User: The target is a Burkholderia pseudomallei protein of the sce7725 family, with this sequence: MYYPYLYARRGEVLAFRDVVNQLKADGTVIPVLEPVSSNISSLRLALDAAKKAAQPAYVVINPFLGKFKDVDDATKAWMIDAVSIVKSNPFVRPTFIAGQNETLPQLRAFVKAWGGREAGVTCPLR

The starting design is a 65-residue minibinder: MSDLKKSKKLEIAEETDTTIVLRFKGSKKRATIDLETGEIYSEEDTDEFKFQRTGDYASLFVRKN

This is the structural model for those sequences.
């Protein structure tokens, strides 16, 4: 099983959307998507296509790069939308990114909310 | 027979200033996150966790069974 790690920019998520049927037919690839933009439209289109194809994907739901560096209103709205997507799409596998100073309390909240799902945890190497 | 000892919920088993240990409730298998290096590993082989390194990230994929 191979887990390609992608930043969830428009080009990358639309490329994933365009190949979901081939990924499903192969059955050996499940991408990991890390959001870097608070614009959820392209991500939602790609995840809707994945749902239709029954293709799983890991999606980081606590992003901290790009637009997620300390922008409250837009990133709060994104977080609410991401929770809604995970609840309504069983092929989205919620994924936690560790390595920040508040990792432990955030990971506790993550496992409380999503510990019963197929899930992921990722951490930047240093 | 009851499935009560076959927990499907991921939980934090242990934590220190530099590590977090994950397990499924009721399992003896553990996955360790080293917060200083970003490495994620298990001391023993297990099919409950899949580990992968991709450039800048260590990743753990949890299989619900």
């Amino acid at each position: 099983m191979y887990y390609p790690y992608l930043y969830a920019r428009r080009g990358e998520v639309l490329a994933f959307r365009d190949v979901v049927n081939q990924l499903k037919a192969d059955g050996t690839v499940i991408p990991v998507l890390e959001p870097v933009s608070s614009n959820i439209s392209s991500l939602r289109l790609a995840l809707d296509a994945a749902k239709k194809a029954a293709q799983p994907a890991y999606v980081v739901i606590n992003p901290f790069l790009g637009k997620f560096k300390d922008v409250d209103d837009a990133t709060k709205a994104w977080m609410i939308d991401a929770v809604s997507i995970v609840k309504s799409n069983p092929f989205v596998r919620p994924t936690f990114i560790a390595g920040q100073n508040e990792t432990l309390p955030q990971l506790r909240a993550f496992v409380k909310a999503w510990g019963g799902r197929e899930a992921g945890v990722t951490c930047p190497l240093r | 027979m009851s499935d009560l000892k076959k927990s499907k919920k991921l939980e934090i088993a242990e934590e220190t200033d530099t590590t977090i240990v994950l397990r499924f409730k009721g399992s003896k298998k553990r996955a360790t996150i080293d917060l200083e290096t970003g490495e994620i590993y298990s001391e023993e082989d297990t099919d409950e966790f899949k580990f992968q390194r991709t450039g800048d990230y260590a990743s753990l994929f949890v299989r619900k069974n």

Where does it sit?

Expert: All structures and binding outcomes here are computed, and none has been measured. The binder's sixth strand pairs with the target strand running from A119 to P124. Its first two strands cover a target helix bearing L104, L107, R108 and V111.

User: What is the expected effect of E36Q with F61I?

Expert: They are expected to diminish binding, so the starting design remains the current lead. Binder F61 rests against target Y3, V32 and Y58. Isoleucine trades these contacts for target V121, and binder V62 loses its backbone bond to target A119. Position 36 only grazes target R126 either way. The tyrosine-rich patch may prefer a ring, though neither change is tested alone.

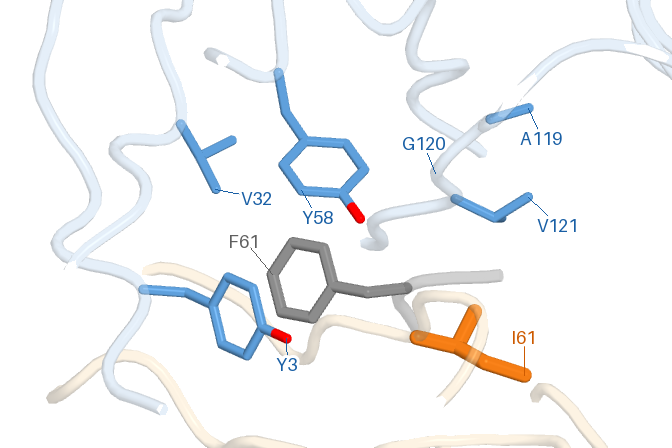
F61I near target Y3, V32 and Y58, with the old side chain gray, the new one orange and target residues blue. Dashes in these pictures mark polar contacts in a single prediction; only those that persist from model to model count as bonds in the text.

User: With E15R, R53E and F61I, is binding stronger or weaker?

Expert: Much weaker, by prediction. Binder E15 forms a salt bridge with target R108, whereas arginine brings two positive charges together. I61 again gives up the ring's packing, while position 53 still touches target L125. Repulsion and poorer packing plausibly add up.

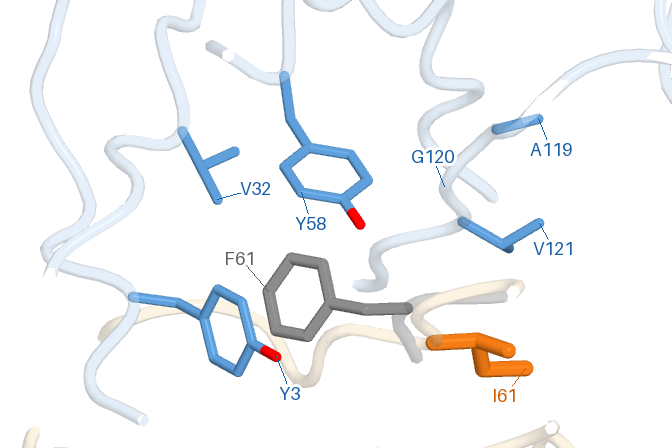
F61I beside target Y3, V32, Y58 and A119.

User: Do E36Y, L60V and F61R bring a gain in affinity?

Expert: No, predicted affinity falls sharply. In the lead, binder L60 pairs with target V121, F61 meets the aromatic patch, and E36 is peripheral. The variant cannot be placed reliably, so its contacts offer no explanation.

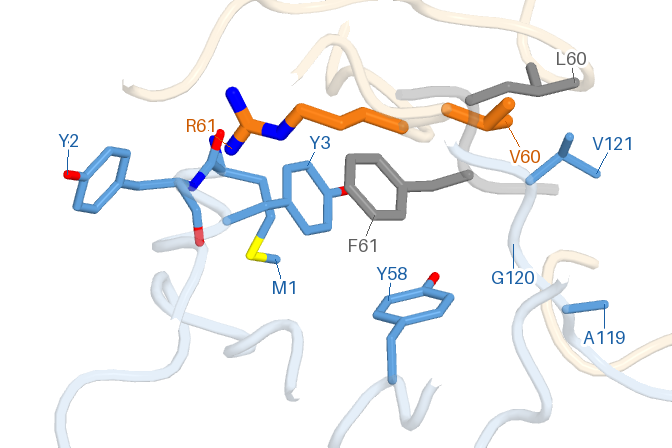
F61R and L60V laid onto the earlier pose, near target Y3, Y58 and V121.

User: What should K9R, S59Q and K64Q do to binding?

Expert: They are expected to enhance it, and this becomes the current lead. Binder R9 adds hydrogen bonds to the backbone of target V111 and K112. Q64 bonds to target R117 and E118 instead of G116, and neighboring binder R63 gains a salt bridge with E118, though it also nears the positive target R93. Q59 loses serine's bond to target T122. Better anchoring of the two loops may explain the gain, but no single change can be credited.

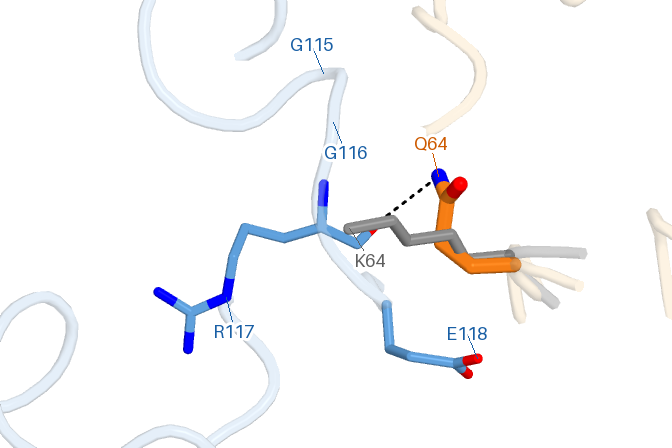
K64Q beside target G116, R117 and E118.

User: Stronger or weaker with D56Q, A58D and R63K?

Expert: Neither; predicted binding is about equal, and the lead stays. Binder positions 56 and 58 keep their backbone bonds to target L125 and C123, which need no particular side chain. Lysine preserves the salt bridge to target E118.

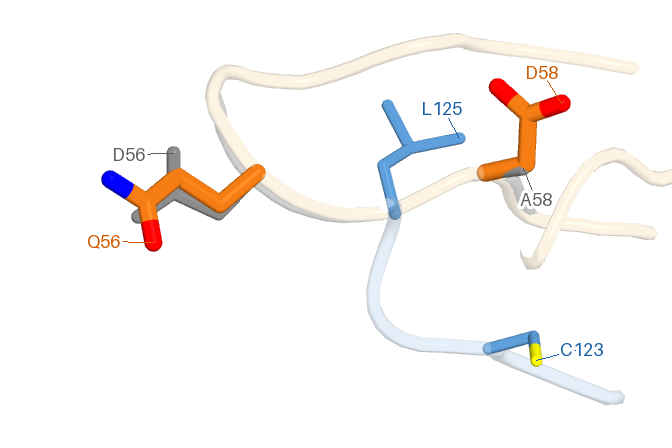
A58D and D56Q beside target C123 and L125.

User: Does R9K with R63K raise affinity?

Expert: No, modelled affinity is essentially unchanged. Binder K63 still pairs with target E118. K9 loses arginine's bonds to target V111 and K112, suggesting that those bonds are dispensable.

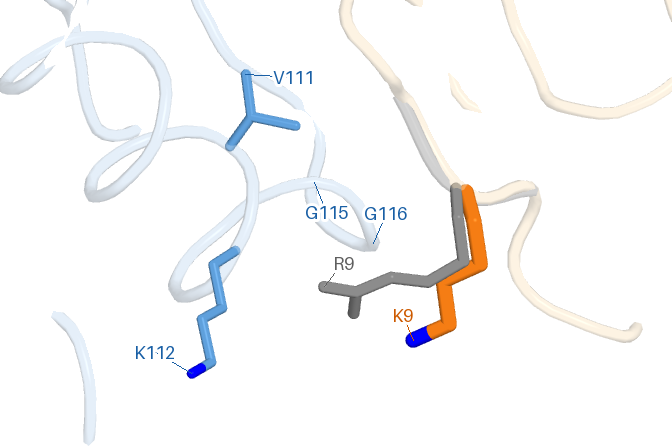
R9K near target V111, K112 and G115.

User: What is the expected effect of S7N and Y57R?

Expert: Binding is expected to improve, and both join the current lead. Binder Y57 hydrogen-bonds to target E34. Arginine makes that a salt bridge, keeps contact with target Y5 and P124, and adds Y7 and I97. A long, positive side chain seems suited to an acid surrounded by rings. Binder N7 also bonds to the backbone of target G116, and binder D56 to target Y7, so the benefit may be shared.

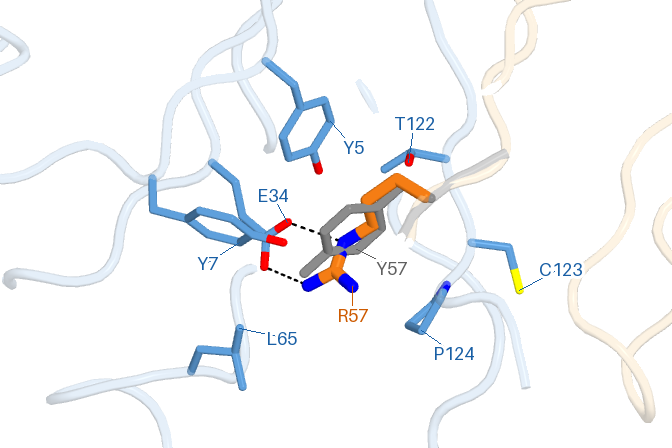
Y57R among target Y5, Y7, E34 and P124.

User: Is the K50V, Q59T, V62I variant stronger or weaker?

Expert: About equal in the predictions, so it is not kept. Binder T59 exchanges contact with target Y5 for a hydrogen bond to T122. I62 holds target A119 as valine does, and V50 only brushes target Y3.

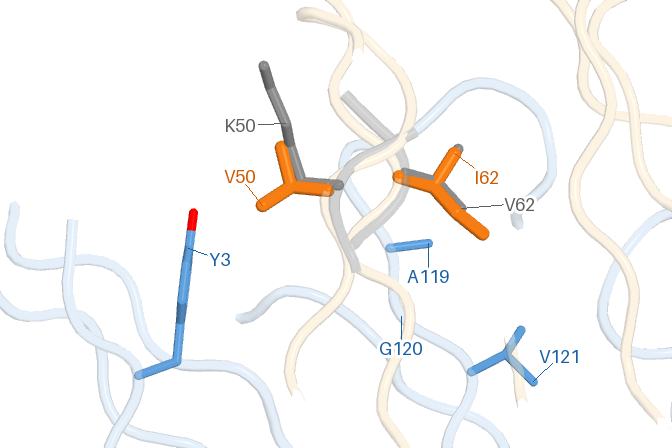
V62I and K50V near target A119 and Y3.

User: Are I20V and T54S a gain for affinity?

Expert: No, computed affinity holds level. The smaller binder V20 still reaches target L104 and L107, while S54 largely lets go of target Y5. Losing a methyl group at each site appears tolerable.

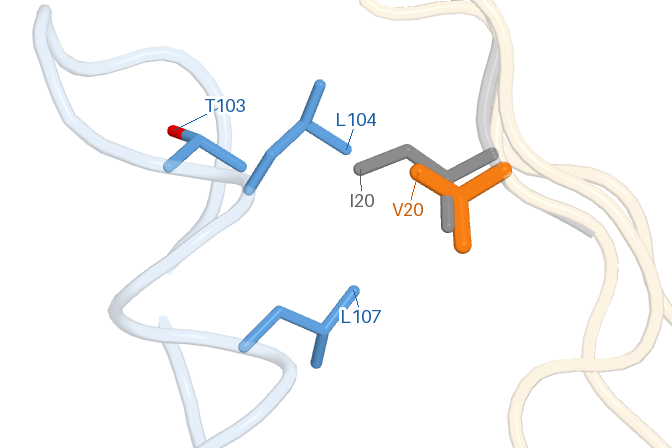
I20V beside target T103, L104 and L107.

User: How should D17E and A58L affect binding?

Expert: They are expected to diminish it greatly. Binder position 17 has no lasting target contact either way. L58 still touches target L125 but loses alanine's backbone bonds to T122 and C123, and binder N7 and R9 lose hydrogen bonds too. Since aspartate is tolerated at 58, leucine's greater bulk may be disturbing the strand pairing.

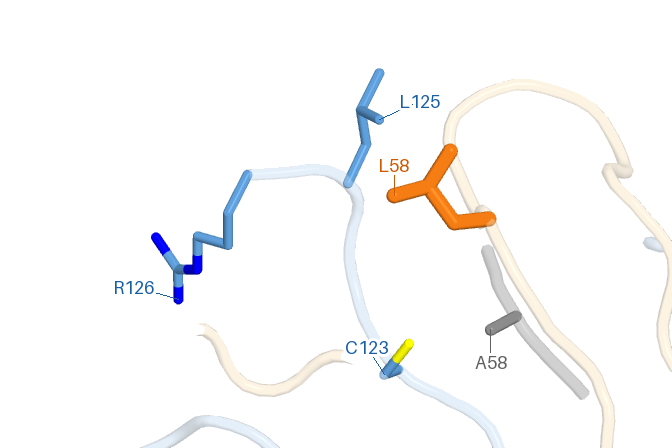
A58L near target C123, L125 and R126.

User: Stronger or weaker for Q59T with R63L?

Expert: Neither, as modelled. Binder T59 again bonds to target T122. L63 removes both the attraction to target E118 and the repulsion from target R93, which may cancel out.

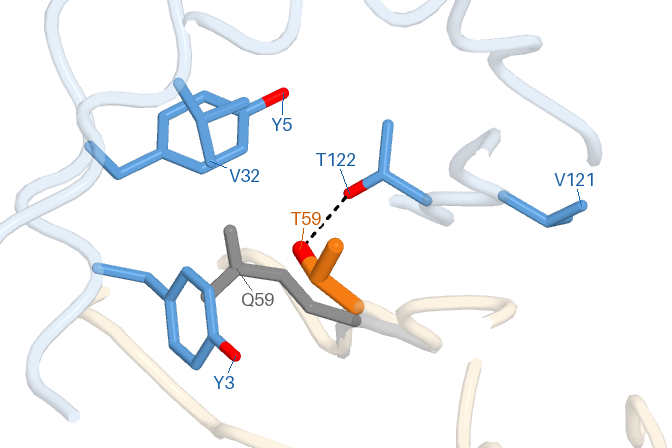
Q59T near target Y5, V32 and T122.

User: Do D3S and V62I improve affinity?

Expert: No, predicted affinity stays about the same. Binder position 3 makes no stable contact before or after. I62 retains the backbone bond and packing with target A119, so its extra carbon apparently adds little.

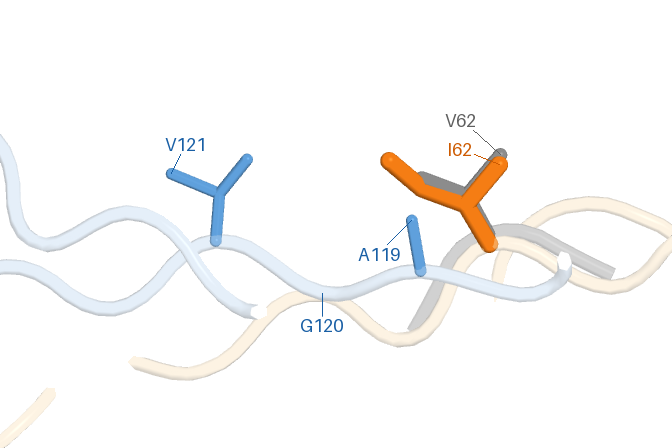
V62I beside target A119, G120 and V121.

User: What is expected from Q59T and V62I together?

Expert: No real effect on binding is expected. Binder T59 swaps target Y5 for T122, seemingly an even trade, and I62 stays paired with target A119.

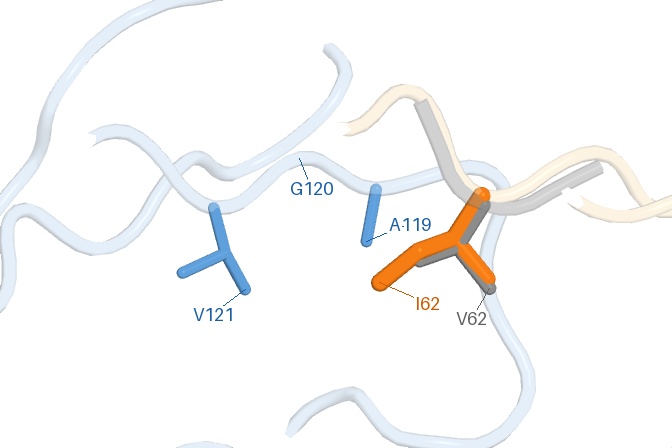
V62I along target A119 to V121.

User: Do D17E, V21I and Q59T make binding stronger or weaker?

Expert: Neither, by prediction. Binder positions 17 and 21 stay off the interface, and T59 repeats its bond to target T122. D17E looks harmless in this round, which points toward A58L in the earlier loss.

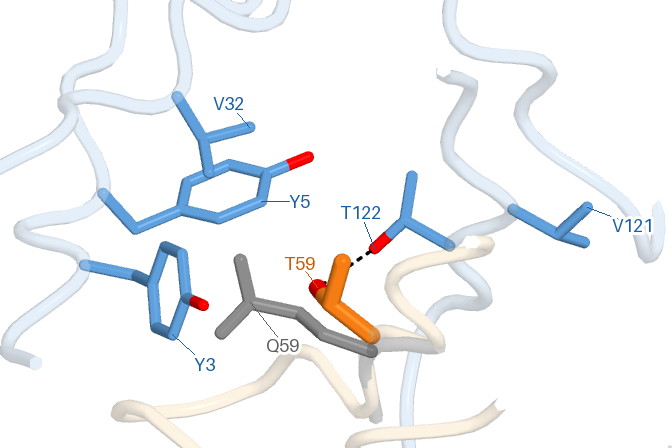
Q59T beside target Y3, Y5 and T122.

User: Do I33M, G55W and N65Y yield an affinity gain?

Expert: No, they greatly reduce predicted affinity. Binder M33 gains packing against target A98 and L107, and Y65 bonds to target E118. However, the binder shifts, and its T37 loses a backbone bond to target R126. W55 finds no stable partner where glycine grazes target L125. That loop may need glycine's flexibility, but the three effects cannot be separated.

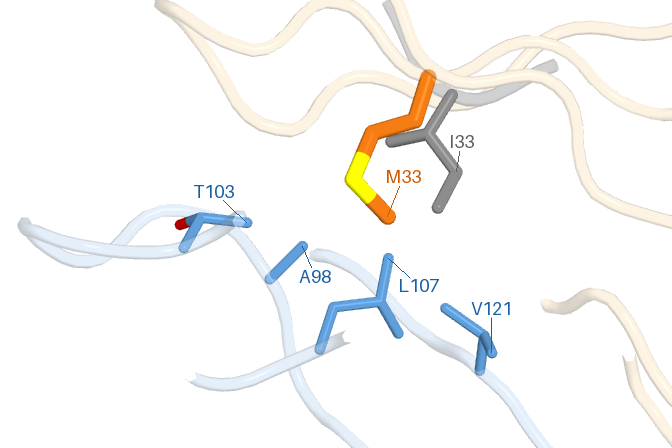
I33M among target A98, T103, L107 and V121.

User: What is the expected effect of E39R and R57E?

Expert: Binding is expected to drop steeply. Binder E57 loses the salt bridge to target E34 and the packing against Y5, Y7, I97 and P124, plausibly because two acids repel. Binder R39 only skims target L125, which glutamate rests against, and the pose moves. Either charge reversal could contribute.

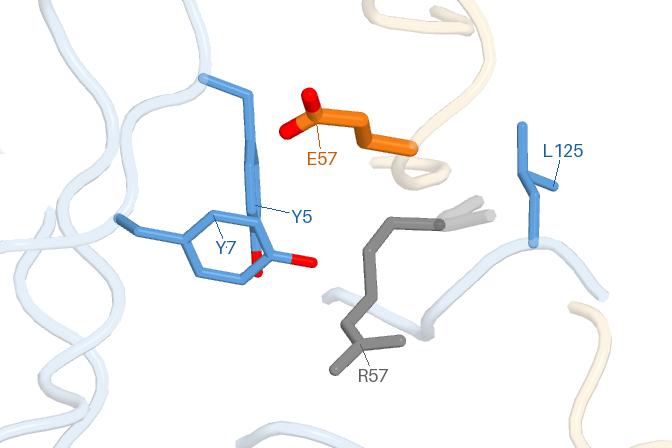
R57E near target Y5, Y7 and L125, with the old binder laid onto the new pose.

User: Stronger or weaker with D3S, T54S and V62I?

Expert: About equal, as computed. Binder S3 stays clear of the target, S54 loosens contact with target Y5, and I62 keeps target A119. Threonine's packing at 54 again seems to matter little.

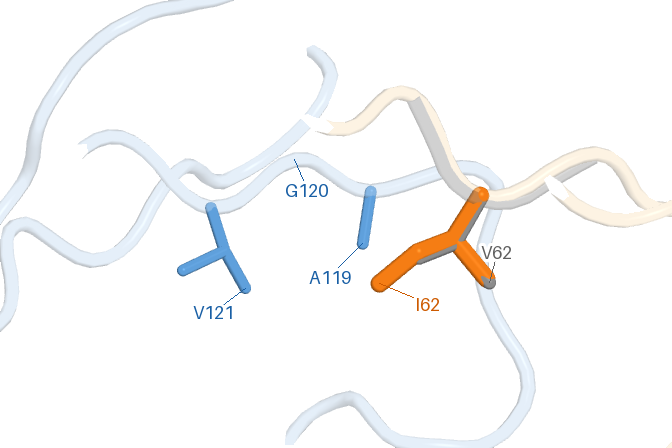
V62I next to target A119, G120 and V121.

User: Does E48N with V62I increase affinity?

Expert: No, modelled affinity is about the same. Binder position 48 lies in a loop without steady target contact, and I62 reproduces valine's interactions with target A119.

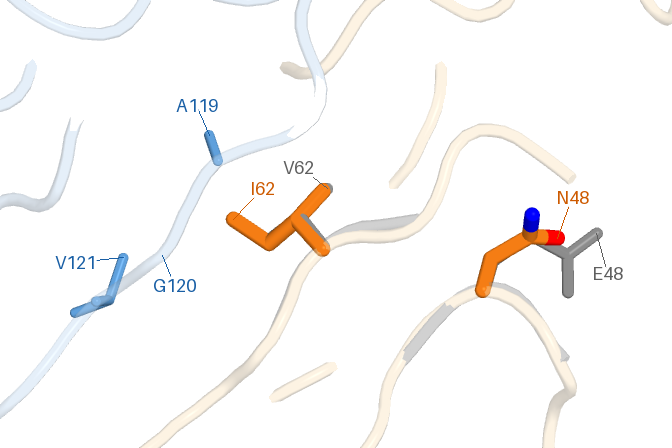
V62I and E48N, shown with target A119 to V121.

User: What should R57Y and Q59S do to binding?

Expert: They are expected to diminish it, so the lead stands. Binder S59 regains its bond to target T122. Y57 has only a hydrogen bond to target E34 in place of the salt bridge, and loses contact with target Y7 and I97. Since threonine at 59 is repeatedly tolerated, losing arginine is the likelier cause, though it is not isolated.

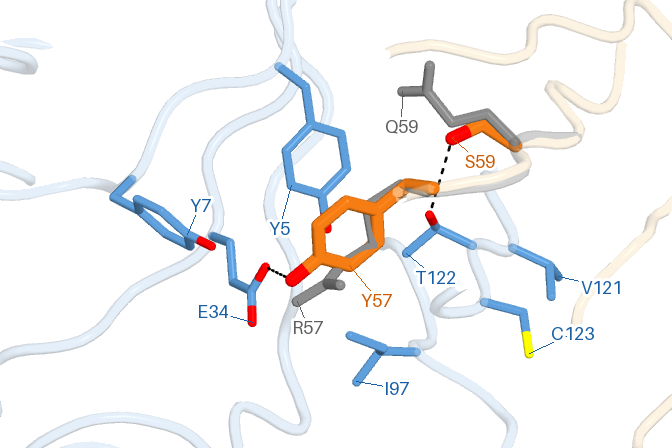
R57Y and Q59S among target Y5, Y7, E34 and T122.

User: Which design is best overall?

Expert: The one carrying S7N, K9R, Y57R, S59Q and K64Q. It is predicted to bind far better than the start, with a confidently modelled interface.

Its sequence is: MSDLKKNKRLEIAEETDTTIVLRFKGSKKRATIDLETGEIYSEEDTDEFKFQRTGDRAQLFVRQN

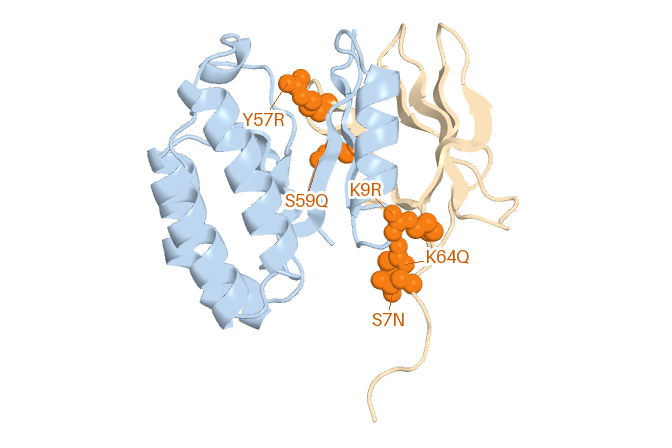
The final complex, with the target pale blue, the binder pale orange and side chains that differ from the start as orange spheres.

User: What does this target want from a binder?

Expert: The predictions favor an intact backbone pairing, with binder positions 56, 58, 60 and 62 bonded to target L125, C123, V121 and A119. Between these, they favor arginine at 57 facing target E34, and phenylalanine at 61 against target Y3, V32 and Y58. The target helix is met by hydrophobic side chains at binder 10, 12 and 20, with an acid at 15 opposite target R108. Polar loop residues at binder 7, 9 and 64 add hydrogen bonds, while 54, 59, 62 and 63 allow some variety.

The predictions disfavor variants with leucine at binder 58, an acid at 57, a positive charge at 15 or 39, or no ring at 61, as well as added bulk at 33, 55 and 65 together. Each of these warnings is inferred from changes made in combination.